Mutational analysis of a nanobody designed against ClpS

The starting design was a nanobody (VHH) modelled against a largely helical face of ClpS, the ATP-dependent Clp protease adaptor, from the Bacteroidota/Chlorobiota group.

Target sequence: MSEDEPKPDSTQVAEPLVDEEVDTGTSTRFQARVILYNDDFHSFDEVIGQLIKALNCSTQRAVYLTMKAHSEGKAEVFKGTYARCIRVSSILEEIALRTEIVY

Starting design: QVQLQESGGGLVQAGGSLRLSCTASGRTSSILATGWFRQAPGKEREFVATVTSNGAYTDYADSVKGRFTISRDNAKNTVYLQMNSLKPEDTAVYYCAAVTSSGSGLGDLYGYWGQGTQVTVSS

Predicted complex (target, then binder):
């Protein structure tokens, strides 16, 4: 696991289980992940657009995640609290993309 | 439309290095990502590496991780594949390919391809 790096300043922040703007990718409080599955029904542009909407991410990150889902059959597109993963998954599924929330 | 031209292939001994170049022309602003693929005789074409147009995201096939590095020079509209620690199994025709915003539909991620450049690694 290349992400076993501890969060060195987390001792001063009480359990930020729902605050995604402080997510450094090292907090164990962000225990859920959204997986996006590849399909043959959506255009590249449709998937990119929906990822930007769901994640509020850069176009370049959305392109990367779309390419990864296409080449590997699936990609982890988001990591955070379960509540945030539900929101991301819901937005992605507005256009019938296939997602899964995993712990 | 986008046109891609590879260069830099050749003959090299095992353990050696080569750098491939992929120069884009035409509607290069539409390119979202550029990748490298390779095809050995009698085998299916396989993914090697990719980089997004701003350089922020890269990915590699497991077989080349740690040995190959993809990079880009936007001023020259050129993507490079630095190939180190070459092995005989790296022998193939290498193709560059581009992902654009107006792709040809579902399933065809890379819409534009170069003509290929031969890489031969002797033992």
């Amino acid at each position: 696991m290349s992400e076993d790096e501890p969060k060195p300043d987390s001792t001063q922040v009480a359990e930020p289980l729902v605050d995604e703007e402080v997510d450094t990718g090292t907090s164990t409080r962000f225990q859920a992940r959204v997986i996006l599955y590849n399909d043959d029904f959506h255009s590249f542009d449709e998937v990119i657009g929906q990822l930007i909407k769901a994640l509020n991410c850069s176009t370049q990150r959305a392109v990367y995640l779309t390419m990864k889902a296409h080449s590997e059959g699936k990609a982890e597109v988001f990591k955070g609290t379960y509540a945030r993963c539900i929101r991301v998954s819901s937005i992605l599924e507005e256009i019938a993309l296939r997602t899964e929330i995993v712990y | 439309q986008v046109q891609l031209q590879e260069s830099g292939g050749g003959l090299v001994q095992a353990g050696g290095s080569l750098r491939l170049s992929c120069t884009a022309s035409g509607r290069t602003s539409s390119i979202l990502a550029t990748g490298w693929f390779r095809q050995a005789p009698g085998k299916e074409r396989e993914f090697v590496a990719t980089v997004t147009s701003n350089g922020a995201y890269t990915d590699y096939a497991d077989s080349v991780k740690g040995r190959f590095t993809i990079s880009r020079d936007n001023a020259k509209n050129t993507v490079y594949l630095q190939m180190n620690s070459l092995k005989p199994e790296d022998t193939a025709v290498y193709y560059c390919a581009a992902v654009t915003s107006s792709g040809s539909g579902l399933g065809d991620l890379y819409g534009y391809w170069g003509q290929g450049t031969q890489v031969t690694v002797s033992s």

All structures and binding effects were computed estimates, and would require experimental confirmation. Residues were numbered sequentially along each chain, not by an antibody scheme.

In CDR1, Leu32 rested on target Phe44 and Val63, and Ala33 on target Met67. In CDR2, Thr52, Ser53 and Asn54 hydrogen-bonded to target Gln60, Tyr57 lay along the same helix, and Asp59 paired with target Lys68. CDR3 covered target Phe41 to Phe44 and reached target Met67 and His70. Each variant was made from, and compared with, the best design so far, termed the reference.

1. Ala33Gly + Gly105Val. Ala33 had touched target Met67, while Gly105 had no consistent partner. The predicted verdict was a greatly improved binder, which became the reference. Val105 lay against target His42 and Gly33 only grazed Met67, while binder Val99 gained target Met67 and framework Phe47 met target Ser71 and Glu72. Added nonpolar surface and a closer fit may both have contributed.

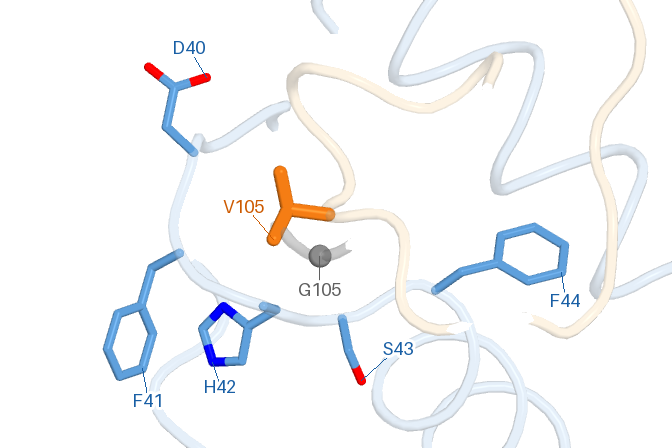
Gly105Val beside target Asp40 to Phe44, with the old residue in gray, the new in orange and the target in blue. Only one of the repeated predictions is pictured each time, with dashes for its possible hydrogen bonds; the text counts only contacts that most of the models share.

2. Gly33Glu + Thr52Lys. Gly33 had skimmed target Met67; Thr52 had hydrogen-bonded to target Gln60 and touched Val63 and Tyr64. The pair amounted to a large downgrade in predicted binding. No reliable pose emerged, perhaps because long, charged side chains suited this close, partly nonpolar patch poorly.

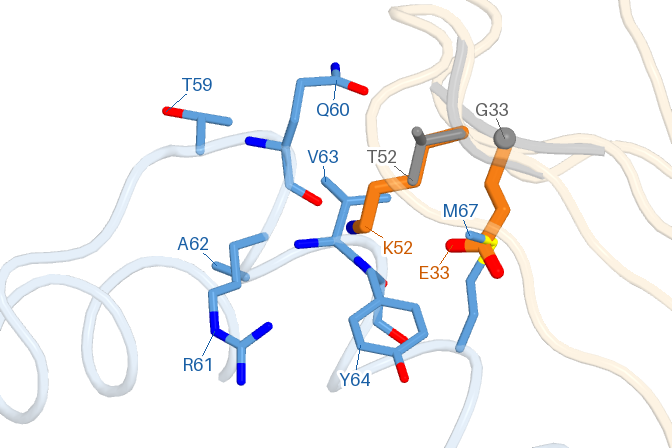
Gly33Glu and Thr52Lys, overlaid on the earlier pose near target Gln60, Val63, Tyr64 and Met67.

3. Val99Tyr + Ser101Tyr. Val99 had contacted target Phe44 and Met67, and Ser101 had brushed target Asp45. Computed binding went down sharply. The complex could not be modelled with confidence; two added rings may have exceeded the available space.

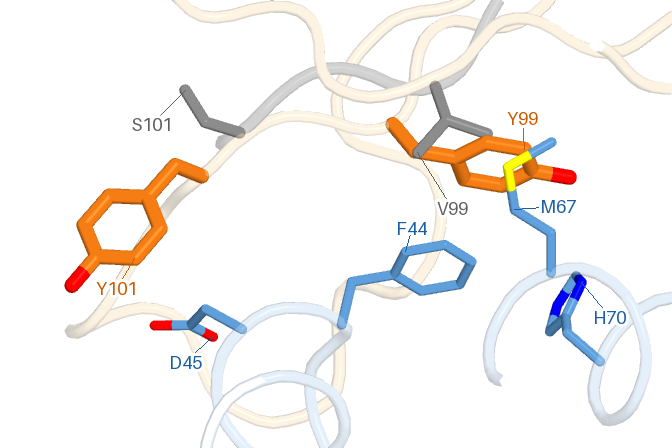
Val99Tyr and Ser101Tyr near target Phe44, Asp45, Met67 and His70.

4. Gly33Ala + Leu109Phe. Gly33 had lain at the edge of target Met67, and Leu109 among target Phe44, Thr66, Met67 and His70. This binder was predicted to be much weaker than the reference. It docked differently, with Ala33 on target Val63 and Phe109 on target Val63, Tyr64 and Met67, suggesting that the original fit could not absorb the extra bulk.

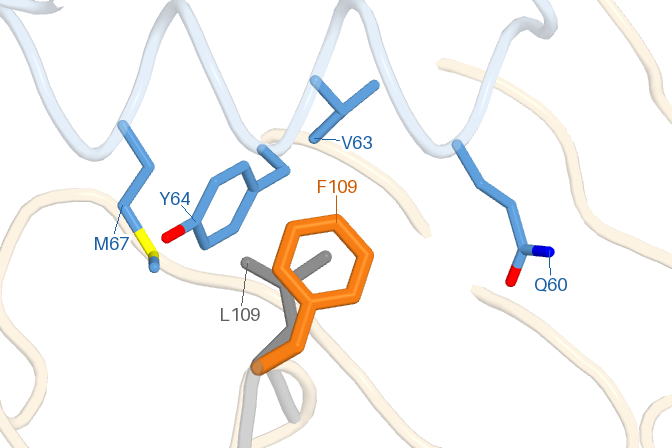
Leu109Phe in the variant's pose, with target Gln60, Val63, Tyr64 and Met67.

5. Tyr57Asp + Leu106Ile. Tyr57 had covered target Gln60, Arg61 and Tyr64. Leu106 had contacted target Asn38, Asp39 and Thr66, its backbone bonding to His42 and His70. The computed verdict was a severely impaired binder. Asp57 only grazed target Thr81 and Ala83, Ile106 lay on target Tyr37, Arg98 and Glu100, and hydrogen bonds to Gln60 disappeared. Losing the ring or altering the leucine's branching may have dislodged the loops.

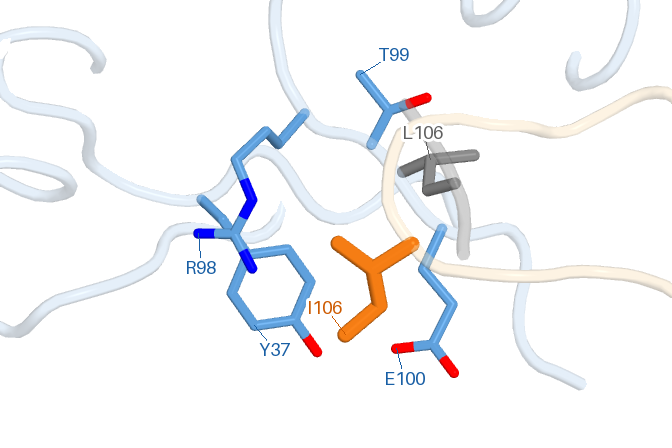
Leu106Ile in the variant's pose, with target Tyr37, Arg98, Thr99 and Glu100.

6. Gly33Ala + Val99Ala. Gly33 had marginally contacted target Met67, and Val99 had rested on target Phe44 and Met67. The model treated this as a downgrade to binding. In an altered pose, Ala33 met target Val63 while Ala99 scarcely reached Val63 and Met67. Alanine may have been too small to replace valine's packing.

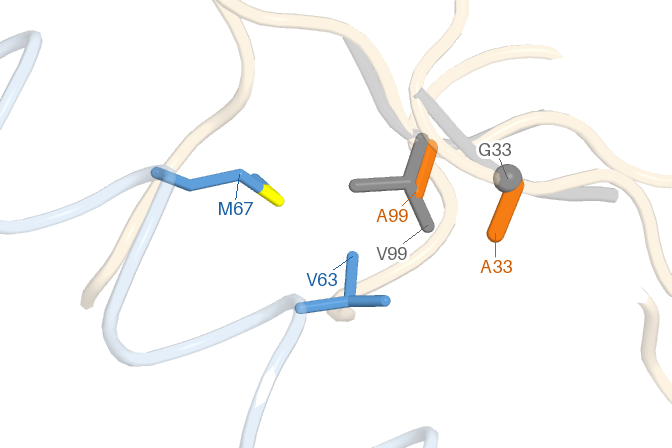
Gly33Ala and Val99Ala in the variant's pose, with target Val63 and Met67.

7. Tyr57Glu + Ser104Trp. Tyr57 had spanned target Gln60, Arg61 and Tyr64, and Ser104 had shared a backbone hydrogen bond with target Phe44. Predicted binding fell steeply. Glu57 formed a salt bridge with Arg61 and still touched Tyr64, while Trp104 lay on target His42 and Ser43. These contacts apparently could not offset the lost bonds to Phe44 and, from binder Ser53 and Asn54, to Gln60.

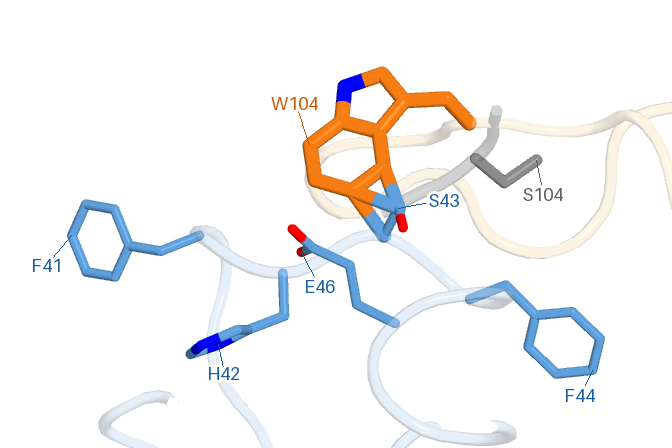
Ser104Trp beside target Phe41 to Phe44 and Glu46.

8. Thr100Asp + Leu109Pro. Thr100 had grazed target Phe44, and Leu109 had touched target Phe44, Thr66, Met67 and His70. The variant was computed to bind far more weakly than the reference. Asp100 found no stable partner, and Pro109 retained only Phe44 and His70. Reduced nonpolar packing plausibly outweighed a new bond from the binder's Gly107 backbone to His70.

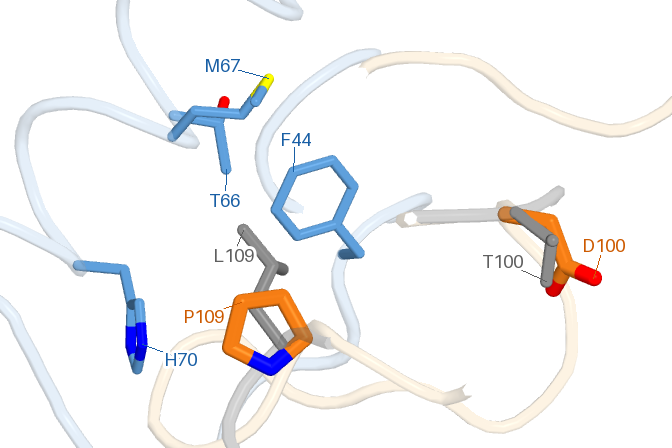
Thr100Asp and Leu109Pro near target Phe44, Thr66, Met67 and His70.

9. Gly33Ala + Asp59Tyr. Gly33 had bordered target Met67. Asp59 had touched target Tyr64 and formed a salt bridge with Lys68, near the like-charged Glu72. The prediction was a heavily impaired binder, with no dependable pose. Removing the salt bridge may have cost more than relieving the repulsion gained, although Ala33 could also have contributed.

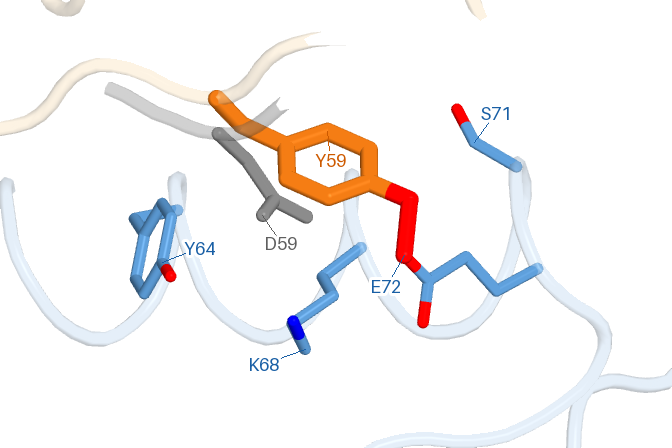
Asp59Tyr near target Tyr64, Lys68, Ser71 and Glu72.

10. Asn54Leu + Thr58Met. Asn54 had lain against target Gln60, bonding through its backbone, and Thr58 had brushed target Tyr64. Together these were a predicted downgrade. The binder shifted, placing Leu54 on target Asp45 with a backbone hydrogen bond and Met58 just within reach of target Thr59. More hydrophobic residues possibly suited the polar surroundings of Gln60 less well.

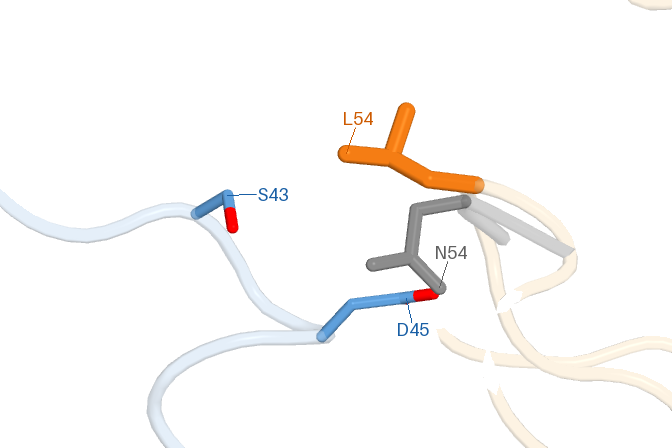
Asn54Leu in the variant's pose, with target Ser43 and Asp45.

11. Ser101Val + Tyr110Ile. Ser101 had lightly touched target Asp45, and Tyr110 had rested on target His70. Expected binding dropped greatly. No trustworthy pose was obtained, so the loss of ring packing against His70 remained only a possible explanation.

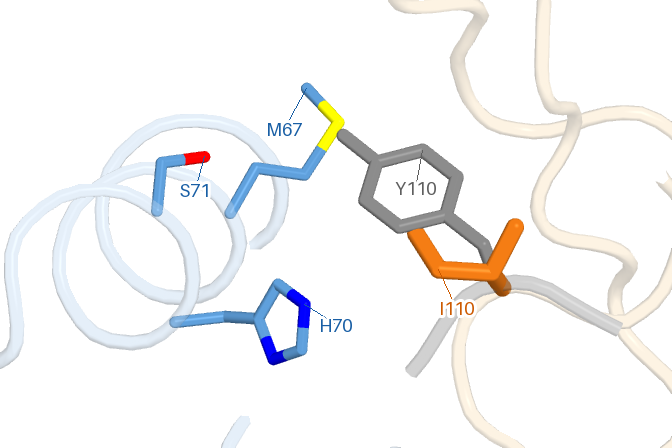
Tyr110Ile, overlaid on the earlier pose near target Met67, His70 and Ser71.

12. Leu32Tyr + Val105His. Leu32 had contacted target Phe44 and Val63, and Val105 target His42. This binder was predicted to be stronger than the reference, and replaced it. Tyr32 kept both partners, His105 extended to target Ser43, and binder Ser101 gained Phe44. An aromatic ring beside Phe44 and a polar ring on the His42 loop may each have helped.

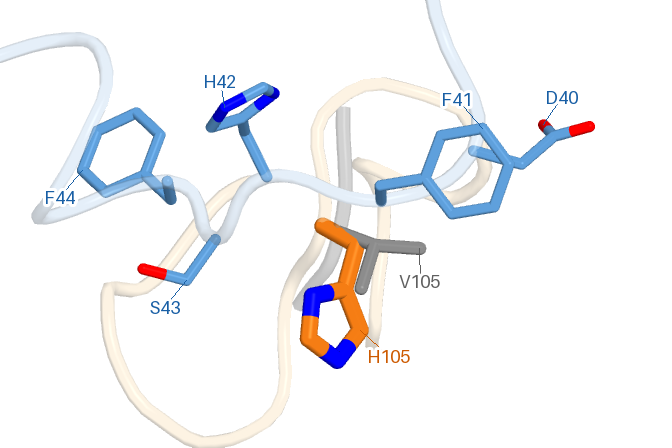
Val105His beside target Asp40 to Phe44.

13. Ser53Thr + Asp59Tyr. Ser53 had hydrogen-bonded to target Gln60 through side chain and backbone, and Asp59 had paired with target Lys68. The modelled verdict was a greatly impaired binder. Thr53 scarcely reached Gln60, and binder Asn54 lost its bond there. Tyr59 touched Lys68 and hydrogen-bonded to target Glu72, probably a poor exchange for the salt bridge and Gln60 network.

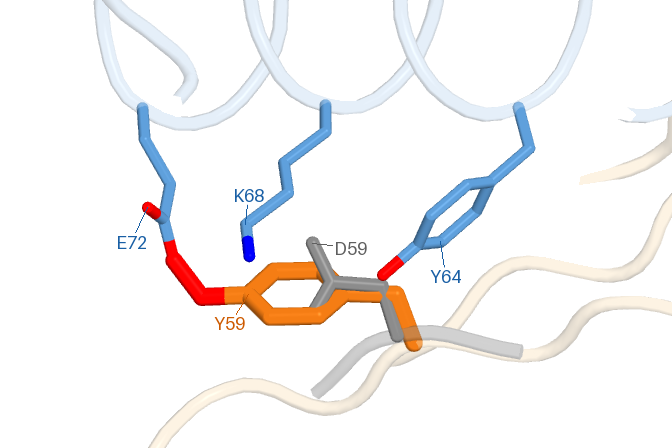
Asp59Tyr with target Tyr64, Lys68 and Glu72.

14. Tyr32Phe + Leu109Phe. Tyr32 had lain on target Phe44 and Val63, and Leu109 on target Phe44, Thr66, Met67 and His70. These mutations proved a large downgrade in computed binding. Both phenylalanines kept those partners, although binder Ser101 lost Phe44 and binder Leu106 lost Thr66. Crowding was possible, but the contacts did not explain so large an effect.

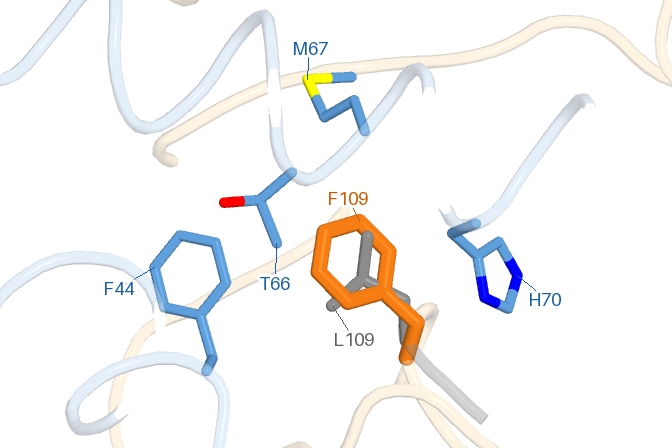
Leu109Phe in the variant's pose, with target Phe44, Thr66, Met67 and His70.

15. Ser104Asn + Gly107Arg. Ser104 and Gly107 had made backbone hydrogen bonds with target Phe44 and Asp39, respectively. Predicted binding went down. Both bonds survived, and Arg107 added a salt bridge with target Asp40 and a backbone bond to target His70, while binder Ser101 lost Phe44. The contacts offered little explanation, though larger residues may have strained the loop.

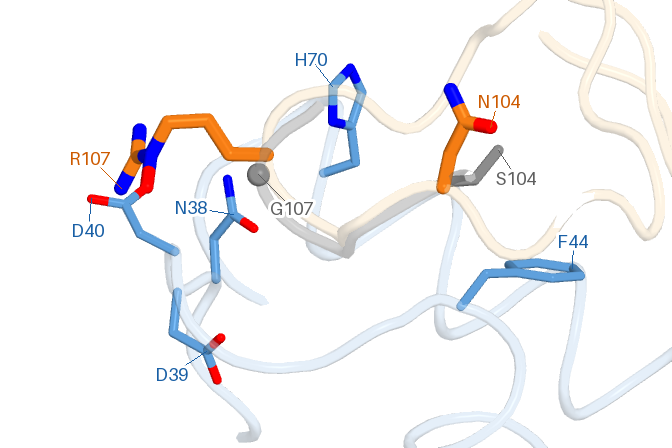
Ser104Asn and Gly107Arg with target Asn38 to Asp40, Phe44 and His70.

16. Thr52Asp + Tyr110Thr. Thr52 had engaged target Gln60, Val63 and Tyr64, and Tyr110 target His70. The variant was expected to bind much more weakly than the reference. Its placement was uncertain; as in earlier variants, a charge at position 52 or the missing ring at 110 may have been responsible.

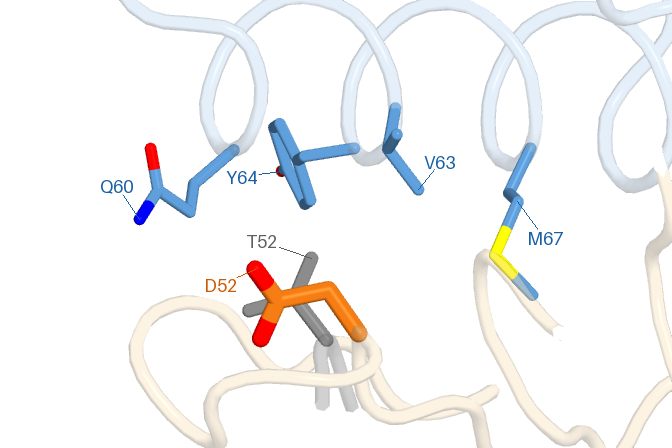
Thr52Asp near target Gln60, Val63, Tyr64 and Met67.

17. Val99Met + His105Gln. Val99 had touched target Phe44, and His105 target His42 and Ser43. The calculation returned a severely impaired binder. The pose changed, taking Met99 to target Gln60, Val63 and Tyr64 and leaving Gln105 without lasting contact. Flexible side chains may have located CDR3 less well than valine and histidine.

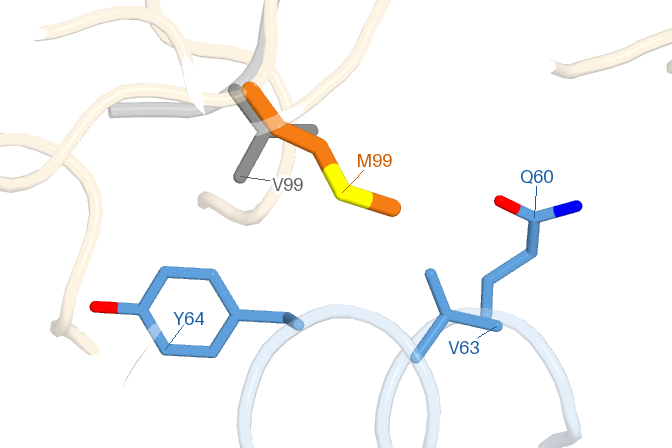
Val99Met in the variant's pose, with target Gln60, Val63 and Tyr64.

18. Gly33Asn + Ser101Asn. Gly33 had sat just beside target Met67, and Ser101 against target Phe44. This pair represented a major downgrade to predicted binding. No convincing pose resulted, possibly because larger polar groups fitted poorly beside these nonpolar residues.

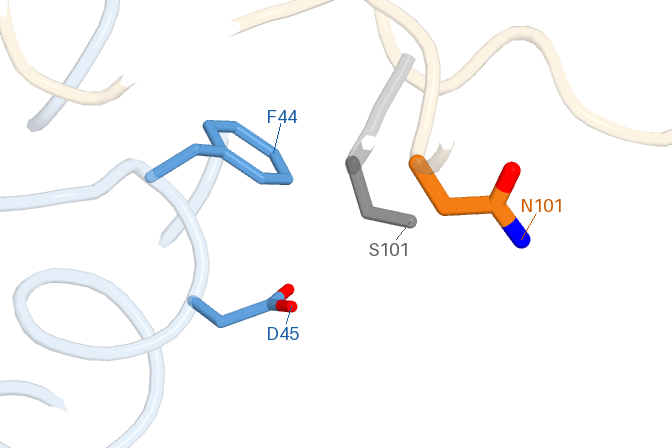
Ser101Asn, overlaid on the earlier pose near target Phe44 and Asp45.

Variant 12 was the best design overall, carrying Leu32Tyr, Ala33Gly and Gly105His relative to the start. Its interface was modelled confidently and its predicted binding was far better than the starting design's.

Final design: QVQLQESGGGLVQAGGSLRLSCTASGRTSSIYGTGWFRQAPGKEREFVATVTSNGAYTDYADSVKGRFTISRDNAKNTVYLQMNSLKPEDTAVYYCAAVTSSGSHLGDLYGYWGQGTQVTVSS

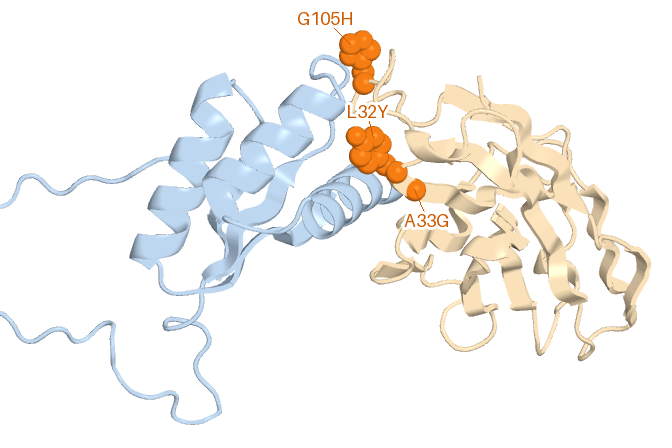
The final complex, with the target in pale blue, the binder in pale orange and side chains differing from the start as orange spheres.

Because mutations came in pairs, individual preferences remained inferences. The predictions favored closely fitted coverage of target Phe44, Val63, Met67 and His70, with binder tyrosines at 32 and 110, aliphatic Val99 and Leu109, and small Gly33 and Ser101. Target Gln60 was best served by the neutral hydrogen-bonding residues Thr52, Ser53 and Asn54, flanked by the Tyr57 ring, and target Lys68 by acidic Asp59. Along target Asp39 to Phe44, the models favored backbone bonds from binder Ser104, Leu106 and Gly107, with His105 against target His42 and Ser43. They disfavored variants that enlarged position 33 or 101, placed a charge at 52 or 57, resized 99 or 109, or traded the Lys68 salt bridge and Gln60 bonds for new contacts elsewhere.